Researcher: The target is a HEAT repeat domain-containing protein from Pseudomonadota: MRSRNAVDAEGGFLVLQRIASNRVAELLAEFETETDEGVRCWLLELIGEARSPAGFDLFCEQFAVGRESLRNWGIRGLQLLATPEARSFLYERGLPRTPA

The starting nanobody, numbered sequentially along its chain, is: QVKLEESGGGSVQAGGSLRLSCAASGHSFRPLIMGWFRQVPGKEREGVARIFVRSGRTWYADSVRDRFTISQDNAKNTVYLQMNSLKLEDTAIYYCTLLYVDLDNEGVVKDVWGQGTQVTVSS

Predicted complex (target, then binder):
């Protein structure tokens, strides 16, 4: 993780997208220990880009209790995930199923 | 249907302690967030404490931070609220809440609220 984490910090968004797809469980664990709201938003964005069902519960949690930024990234995570569960969540709450 | 069974309310003198319990029961559900809101008559409900069931992460309102502690027993789908150093302003109806995934209904995410339990703090 040493050199890959350094690349993630310095690389472009596309490099981070690929790594997020491979490391969802690690990003989820990092989100739960992180306290800085800006970093939590960035982690939630990365988890959303992974399009993994493992993120579903977290997206729902952040929509339900998150402040504006975290809530919005939770919505985007559900939109990107696009599973029947994610679509149902968005539909029941009057939210668009695709990102703006 | 998922149901919440609340217990532990009552009357206590200021400076005293109470412990609330809330047990979730039902068919095929995955809890996401459990916690308490409280309501003083004539005021809006306010969040008191929450626990994220998956991670164990907690949240507290500023007014109760360091006096109240939320904990969970995942084997029993139960959360506890330890309320120490109680103040007159803690007097309210306390509602247990649950956000959960309904596994029998295509994974629909639902909220459920308990009936509420009275906590009364006297001087």
């Amino acid at each position: 993780m040493r050199s890959r984490n350094a690349v993630d910090a310095e690389g472009g968004f596309l490099v981070l997208q690929r790594i997020a797809s491979n490391r969802v469980a690690e990003l989820l664990a990092e989100f739960e220990t992180e306290t800085d709201e800006g970093v939590r938003c960035w982690l939630l964005e990365l988890i959303g880009e992974a399009r993994s069902p493992a993120g579903f519960d977290l997206f729902c949690e952040q929509f339900a209790v998150g402040r504006e930024s975290l809530r919005n990234w939770g919505i985007r995570g559900l939109q990107l995930l696009a599973t029947p569960e994610a679509r149902s969540f968005l539909y029941e709450r009057g939210l668009p199923r695709t990102p703006a | 249907q998922v149901k919440l069974e609340e217990s532990g309310g009552g009357s206590v003198q200021a400076g005293g302690s109470l412990r609330l319990s809330c047990a979730a029961s039902g068919h095929s559900f995955r809890p996401l967030i459990m916690g308490w809101f409280r309501q003083v008559p004539g005021k809006e409900r306010e969040g008191v404490a929450r626990i994220f069931v998956r991670s164990g992460r907690t949240w507290y309102a500023d007014s109760v931070r360091d006096r109240f502690t939320i904990s969970q027993d995942n084997a029993k789908n139960t959360v506890y609220l330890q309320m120490n150093s109680l103040k007159l302003e803690d007097t309210a109806i306390y509602y247990c809440t649950l956000l959960y995934v309904d596994l029998d209904n295509e994974g629909v995410v639902k909220d459920v609220w308990g009936q509420g339990t009275q906590v009364t703090v006297s001087s």

Modeller: All structures and binding effects here are computed, not observed.

Researcher: Briefly, R30K and binding?

Modeller: It is predicted to impair it severely. R30, in CDR1, forms a salt bridge with the target's D57, whereas the lysine variant has no reliable placement. The charge is preserved, so arginine's reach or broad hydrogen-bonding group may matter.

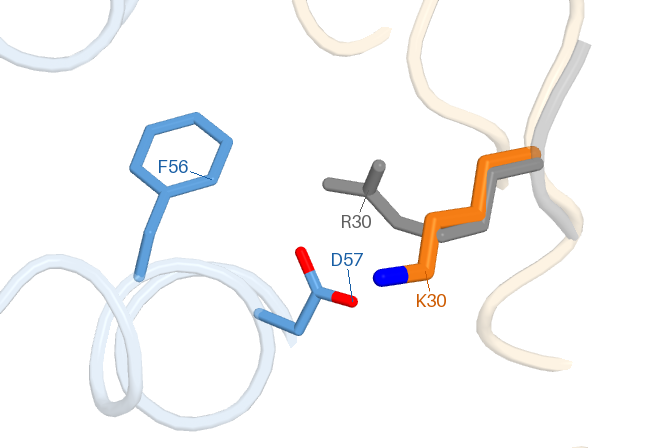
R30K near the target's F56 and D57, with the old side chain gray, the new one orange and target residues blue. These views use one predicted model apiece and draw its polar contacts as dashes; the text counts only contacts that most of the models share.

Researcher: Relative to the incumbent, would R57G raise or lower binding?

Modeller: Lower it greatly, the predictions say. The binder's R57, in CDR2, sits near the target's like-charged R40, yet removing it leaves the binding mode uncertain. That contact doesn't explain the loss; perhaps glycine loosens the loop.

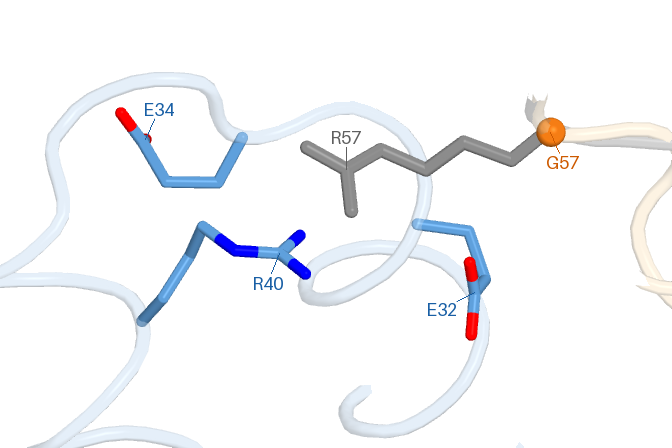
R57G near the target's E32, E34 and R40.

Researcher: Does L99F sacrifice binding strength?

Modeller: Yes, a great deal of predicted strength. L99, in CDR3, only grazes the target's C60 and A64, and with phenylalanine no dependable complex emerges. There may be too little room for a ring.

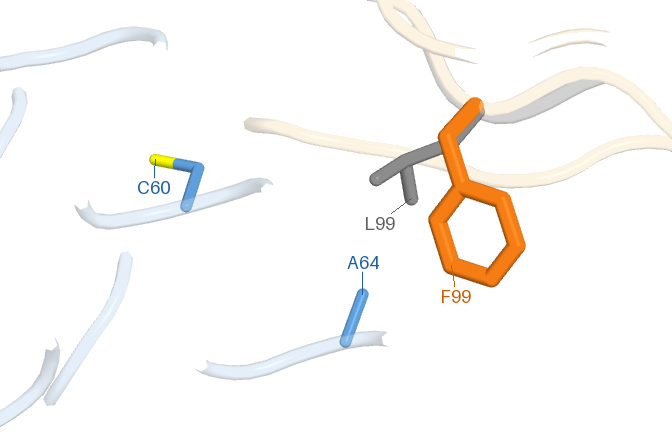
L99F near the target's C60 and A64.

Researcher: What does V108R do to binding?

Modeller: It strengthens predicted binding greatly and becomes the incumbent. In CDR3, valine merely brushes the target's S88, while arginine reaches E92 and forms a salt bridge. That added charge pairing probably explains the gain.

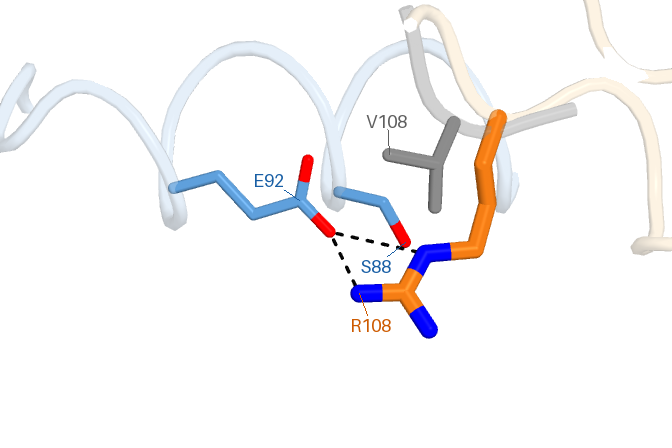
V108R near the target's S88 and E92.

Researcher: Could you help me understand how R54N affects recognition of the target?

Modeller: Predicted recognition suffers badly. R54, in CDR2, makes salt bridges with the target's E32 and E61. Asparagine is shorter and neutral, so it cannot replace them, and the variant finds no convincing position.

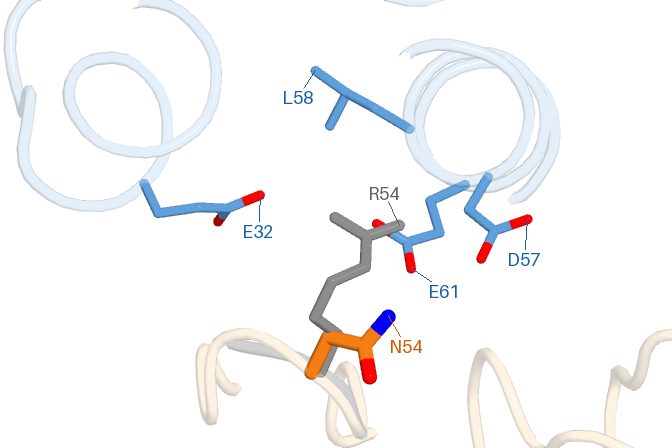
R54N near the target's E32, D57, L58 and E61.

Researcher: Should V109L be avoided?

Modeller: Yes, computed binding drops steeply. V109, in CDR3, rests against the target's F56 and F89, with a backbone hydrogen bond to R93. Leucine leaves the docking unresolved. It is also hydrophobic, which suggests that size or shape is the difficulty.

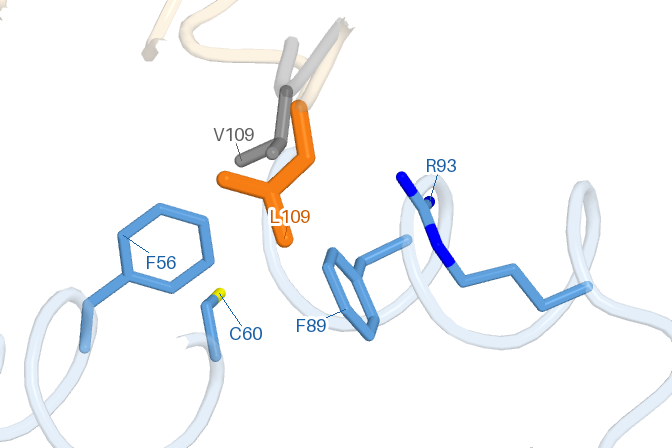
V109L near the target's F56, C60, F89 and R93.

Researcher: Briefly, L99Q with V109Y?

Modeller: The pair sharply impairs predicted binding and yields no trustworthy complex. In the incumbent, L99 lightly touches the target's A64 and R93, and V109 nestles against F56 and F89. Tyrosine may crowd those rings, or polar glutamine may suit its surroundings poorly; their effects can't be separated.

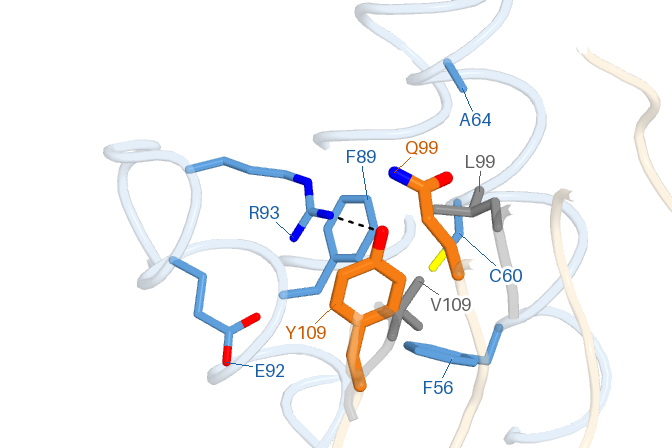
V109Y and L99Q near the target's F56, C60, A64, F89, E92 and R93.

Researcher: Would R50I be expected to raise or lower binding?

Modeller: Lower it, most likely by a lot. R50, in CDR2, lies against the target's V65, and the isoleucine variant cannot be placed with confidence. Isoleucine would seem a natural partner for valine, so hydrophobicity alone is apparently not enough here.

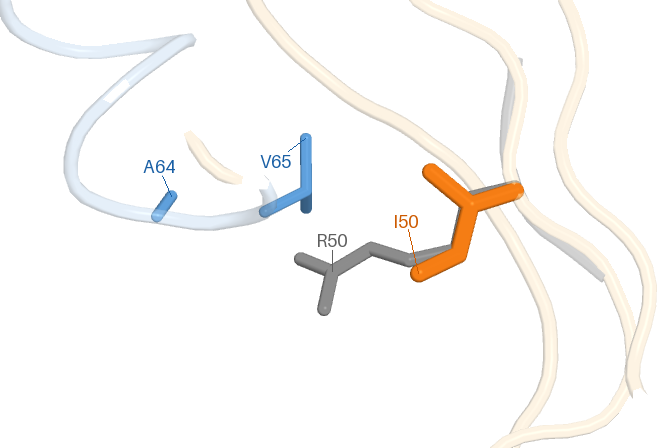
R50I near the target's A64 and V65.

Researcher: Does F52I with V109S sacrifice strength?

Modeller: Yes, predicted strength falls. In CDR2, I52 keeps phenylalanine's contacts with the target's E61 and V65. S109 still meets F89 and hydrogen-bonds to R93, but loses F56. Elsewhere, the binder's D111 gains a salt bridge to R93, while its S55 lets go of the target's E32. The losses seem to outweigh the gain, though neither substitution can be blamed alone.

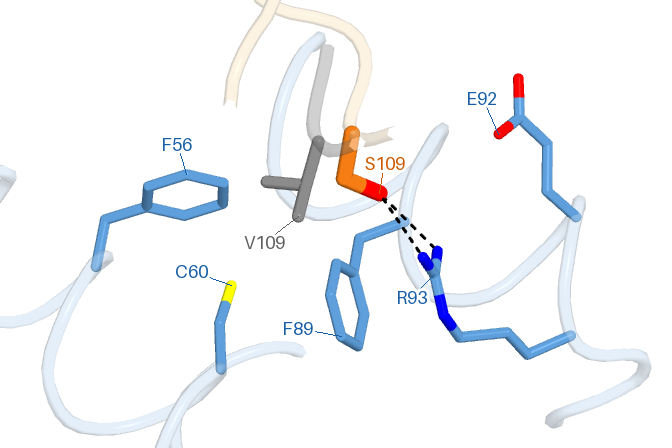
V109S near the target's F56, C60, F89, E92 and R93.

Researcher: What does L32N do to binding?

Modeller: It weakens it greatly in the predictions. The binder's L32, in CDR1, presses against the target's D57, and asparagine gives no settled arrangement. Even beside an acidic residue, leucine's nonpolar shape may fit better than a small amide.

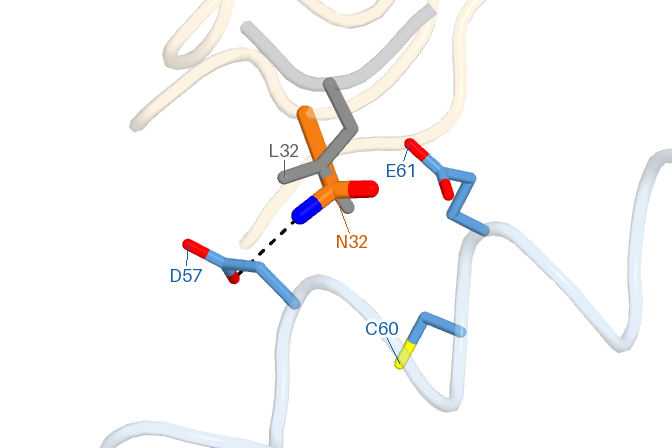
L32N near the target's D57, C60 and E61.

Researcher: How does R30K affect recognition now that the binder carries R108?

Modeller: Modelled recognition again suffers badly. The incumbent's R30 still pairs with the target's D57, and lysine leaves the placement in doubt. The added CDR3 salt bridge apparently cannot compensate.

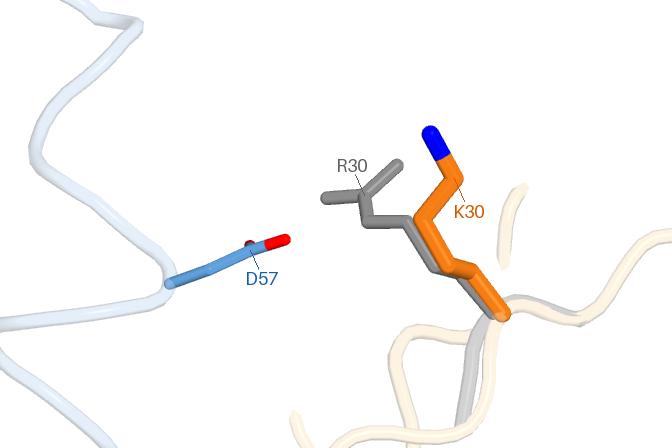
R30K near the target's D57.

Researcher: Should G107Y be avoided?

Modeller: No, it boosts predicted binding and joins R108 in the new incumbent. Glycine, in CDR3, only skims the target's F56 and E85, whereas tyrosine lies against E85. The ring plausibly adds contact surface where there was no side chain.

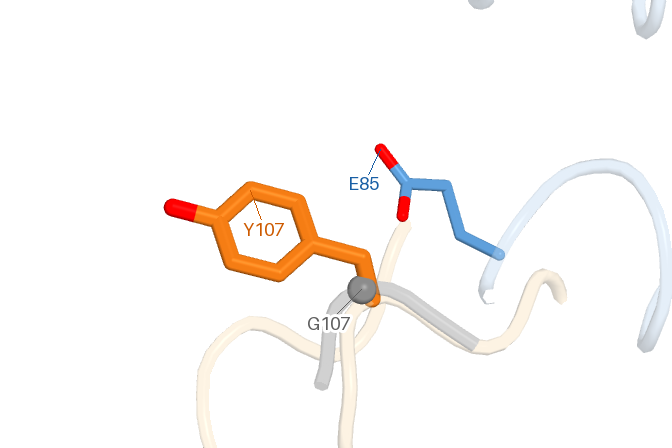
G107Y near the target's E85.

Researcher: Briefly, L32N on this incumbent?

Modeller: It again impairs computed binding severely. Leucine's contact with the target's D57 gives way to an uncertain complex, even with the binder's Y107 present.

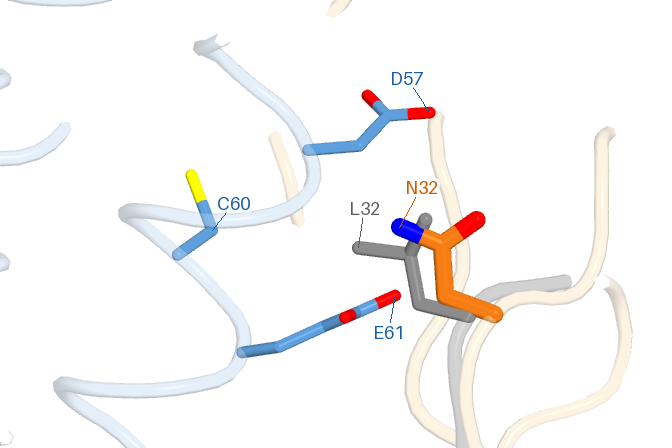
L32N near the target's D57, C60 and E61.

Researcher: Relative to the incumbent, would R108D raise or lower binding?

Modeller: It is expected to lower it sharply. R108 both leans on the target's E92 and forms a salt bridge with it. Aspartate gives no credible docking, probably because it replaces attraction with repulsion, which fits the earlier gain from arginine.

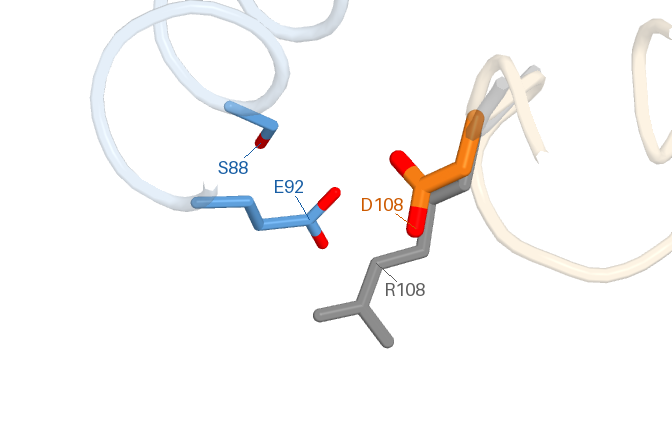
R108D near the target's S88 and E92.

Researcher: Does L32F with I33V sacrifice strength?

Modeller: Yes, the predicted loss is large, with no stable placement. In CDR1, L32 contacts the target's D57, and I33 contacts E61 and V65. A bulkier ring could crowd one site, or a shorter valine underfill the other, but the pair doesn't reveal which.

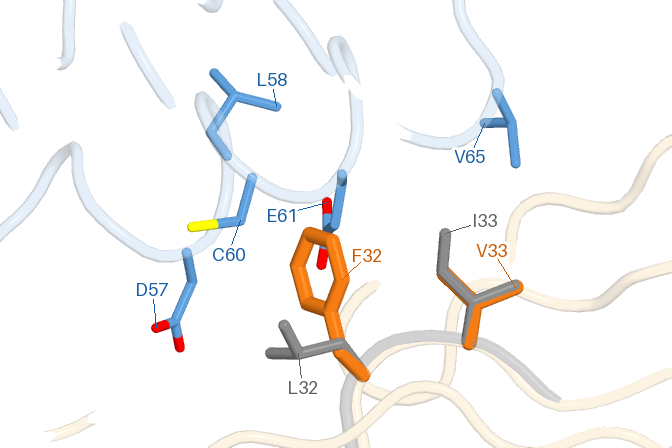
L32F and I33V near the target's D57, L58, C60, E61 and V65.

Researcher: What does R50P with S55G do to binding?

Modeller: It weakens modelled binding. P50 loses arginine's contact with the target's V65. In the same loop, S55 sits against and hydrogen-bonds to the target's E32, which glycine hardly reaches. New contacts, from the binder's R57 to the target's R40 and the binder's W59 to V65, apparently don't make up the difference. Either substitution could also disturb CDR2's shape.

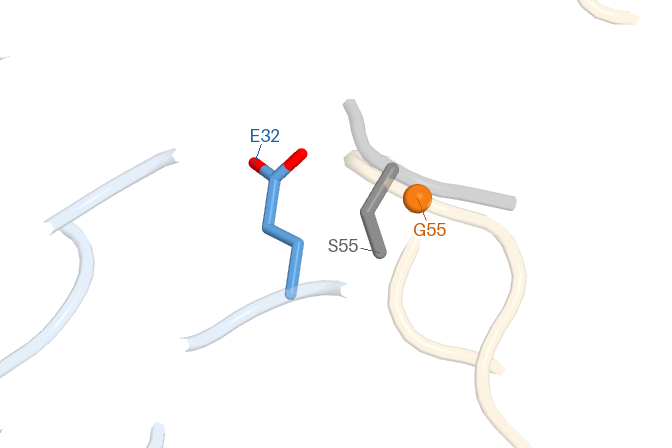
S55G near the target's E32.

Researcher: How does R50H with S55A affect recognition?

Modeller: Predicted recognition improves, and both substitutions enter the incumbent. H50 keeps the contact with the target's V65, and A55 stays against E32 without serine's hydrogen bond. That bond therefore looks dispensable in this combination. The contacts don't explain the gain, and neither substitution can take sole credit.

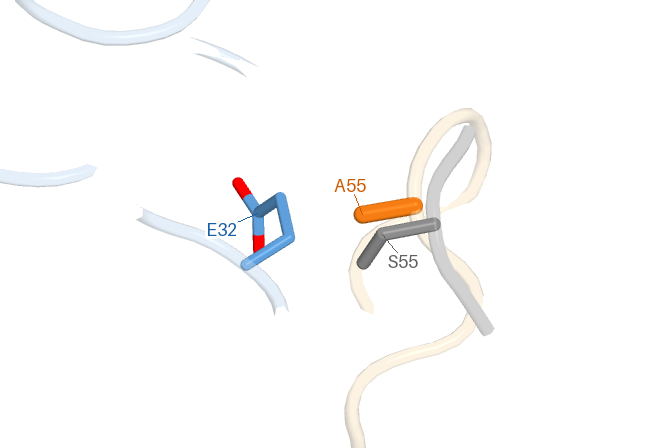
S55A near the target's E32.

Researcher: Should R54N be avoided in this background?

Modeller: Yes, predicted binding drops heavily. R54 now forms its salt bridge with the target's D57, and asparagine again leaves the complex ill-defined. The partner has changed, but a long, positive side chain still seems necessary along this acidic stretch.

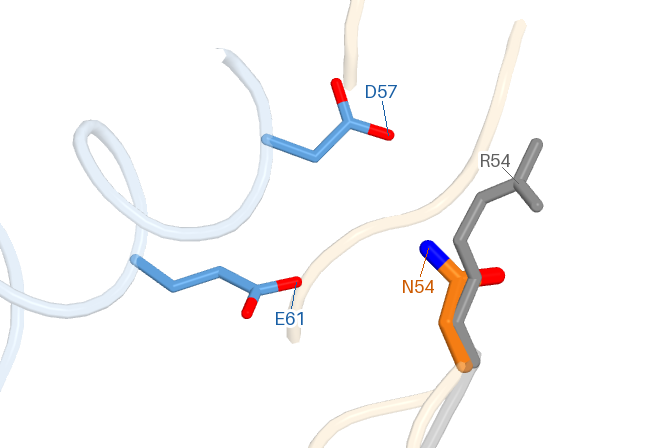
R54N near the target's D57 and E61.

Researcher: Which design is best overall?

Modeller: The one carrying R50H, S55A, G107Y and V108R. Its predicted binding is far better than the start's, and its interface is modelled with confidence: QVKLEESGGGSVQAGGSLRLSCAASGHSFRPLIMGWFRQVPGKEREGVAHIFVRAGRTWYADSVRDRFTISQDNAKNTVYLQMNSLKLEDTAIYYCTLLYVDLDNEYRVKDVWGQGTQVTVSS

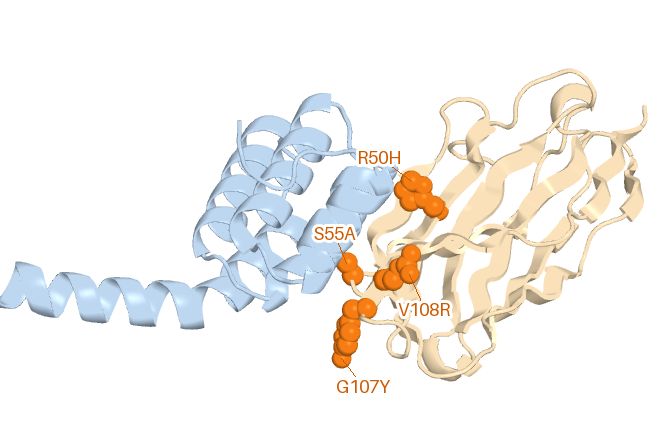
The final complex, with the target pale blue, the binder pale orange and side chains that differ from the start as orange spheres.

Researcher: What does this target want from a binder?

Modeller: The predictions favor arginines facing its acidic helical surface: the binder's R30 and R54 at the target's D57, and R108 at E92. They also favor keeping the binder's R57, which in the final model hydrogen-bonds to the backbone of the target's E32 and E34, despite lying near R40.

Alongside those charges, they favor closely fitted side chains. The binder's L32 rests on the target's D57, I33 and F52 on E61 and V65, and Y107 on E85. The binder's compact V109 meets F56 and F89, with its backbone bonded to R93. H50 at the target's V65 and A55 at its E32 are supported as a pair.

On the binder, the predictions argue against lysine at 30, asparagine at 32 or 54, isoleucine at 50, glycine at 57, aspartate at 108, and bulkier residues at 99 or 109. Even conservative substitutions can be costly here, while the gains from single substitutions come at CDR3 positions that initially make little contact.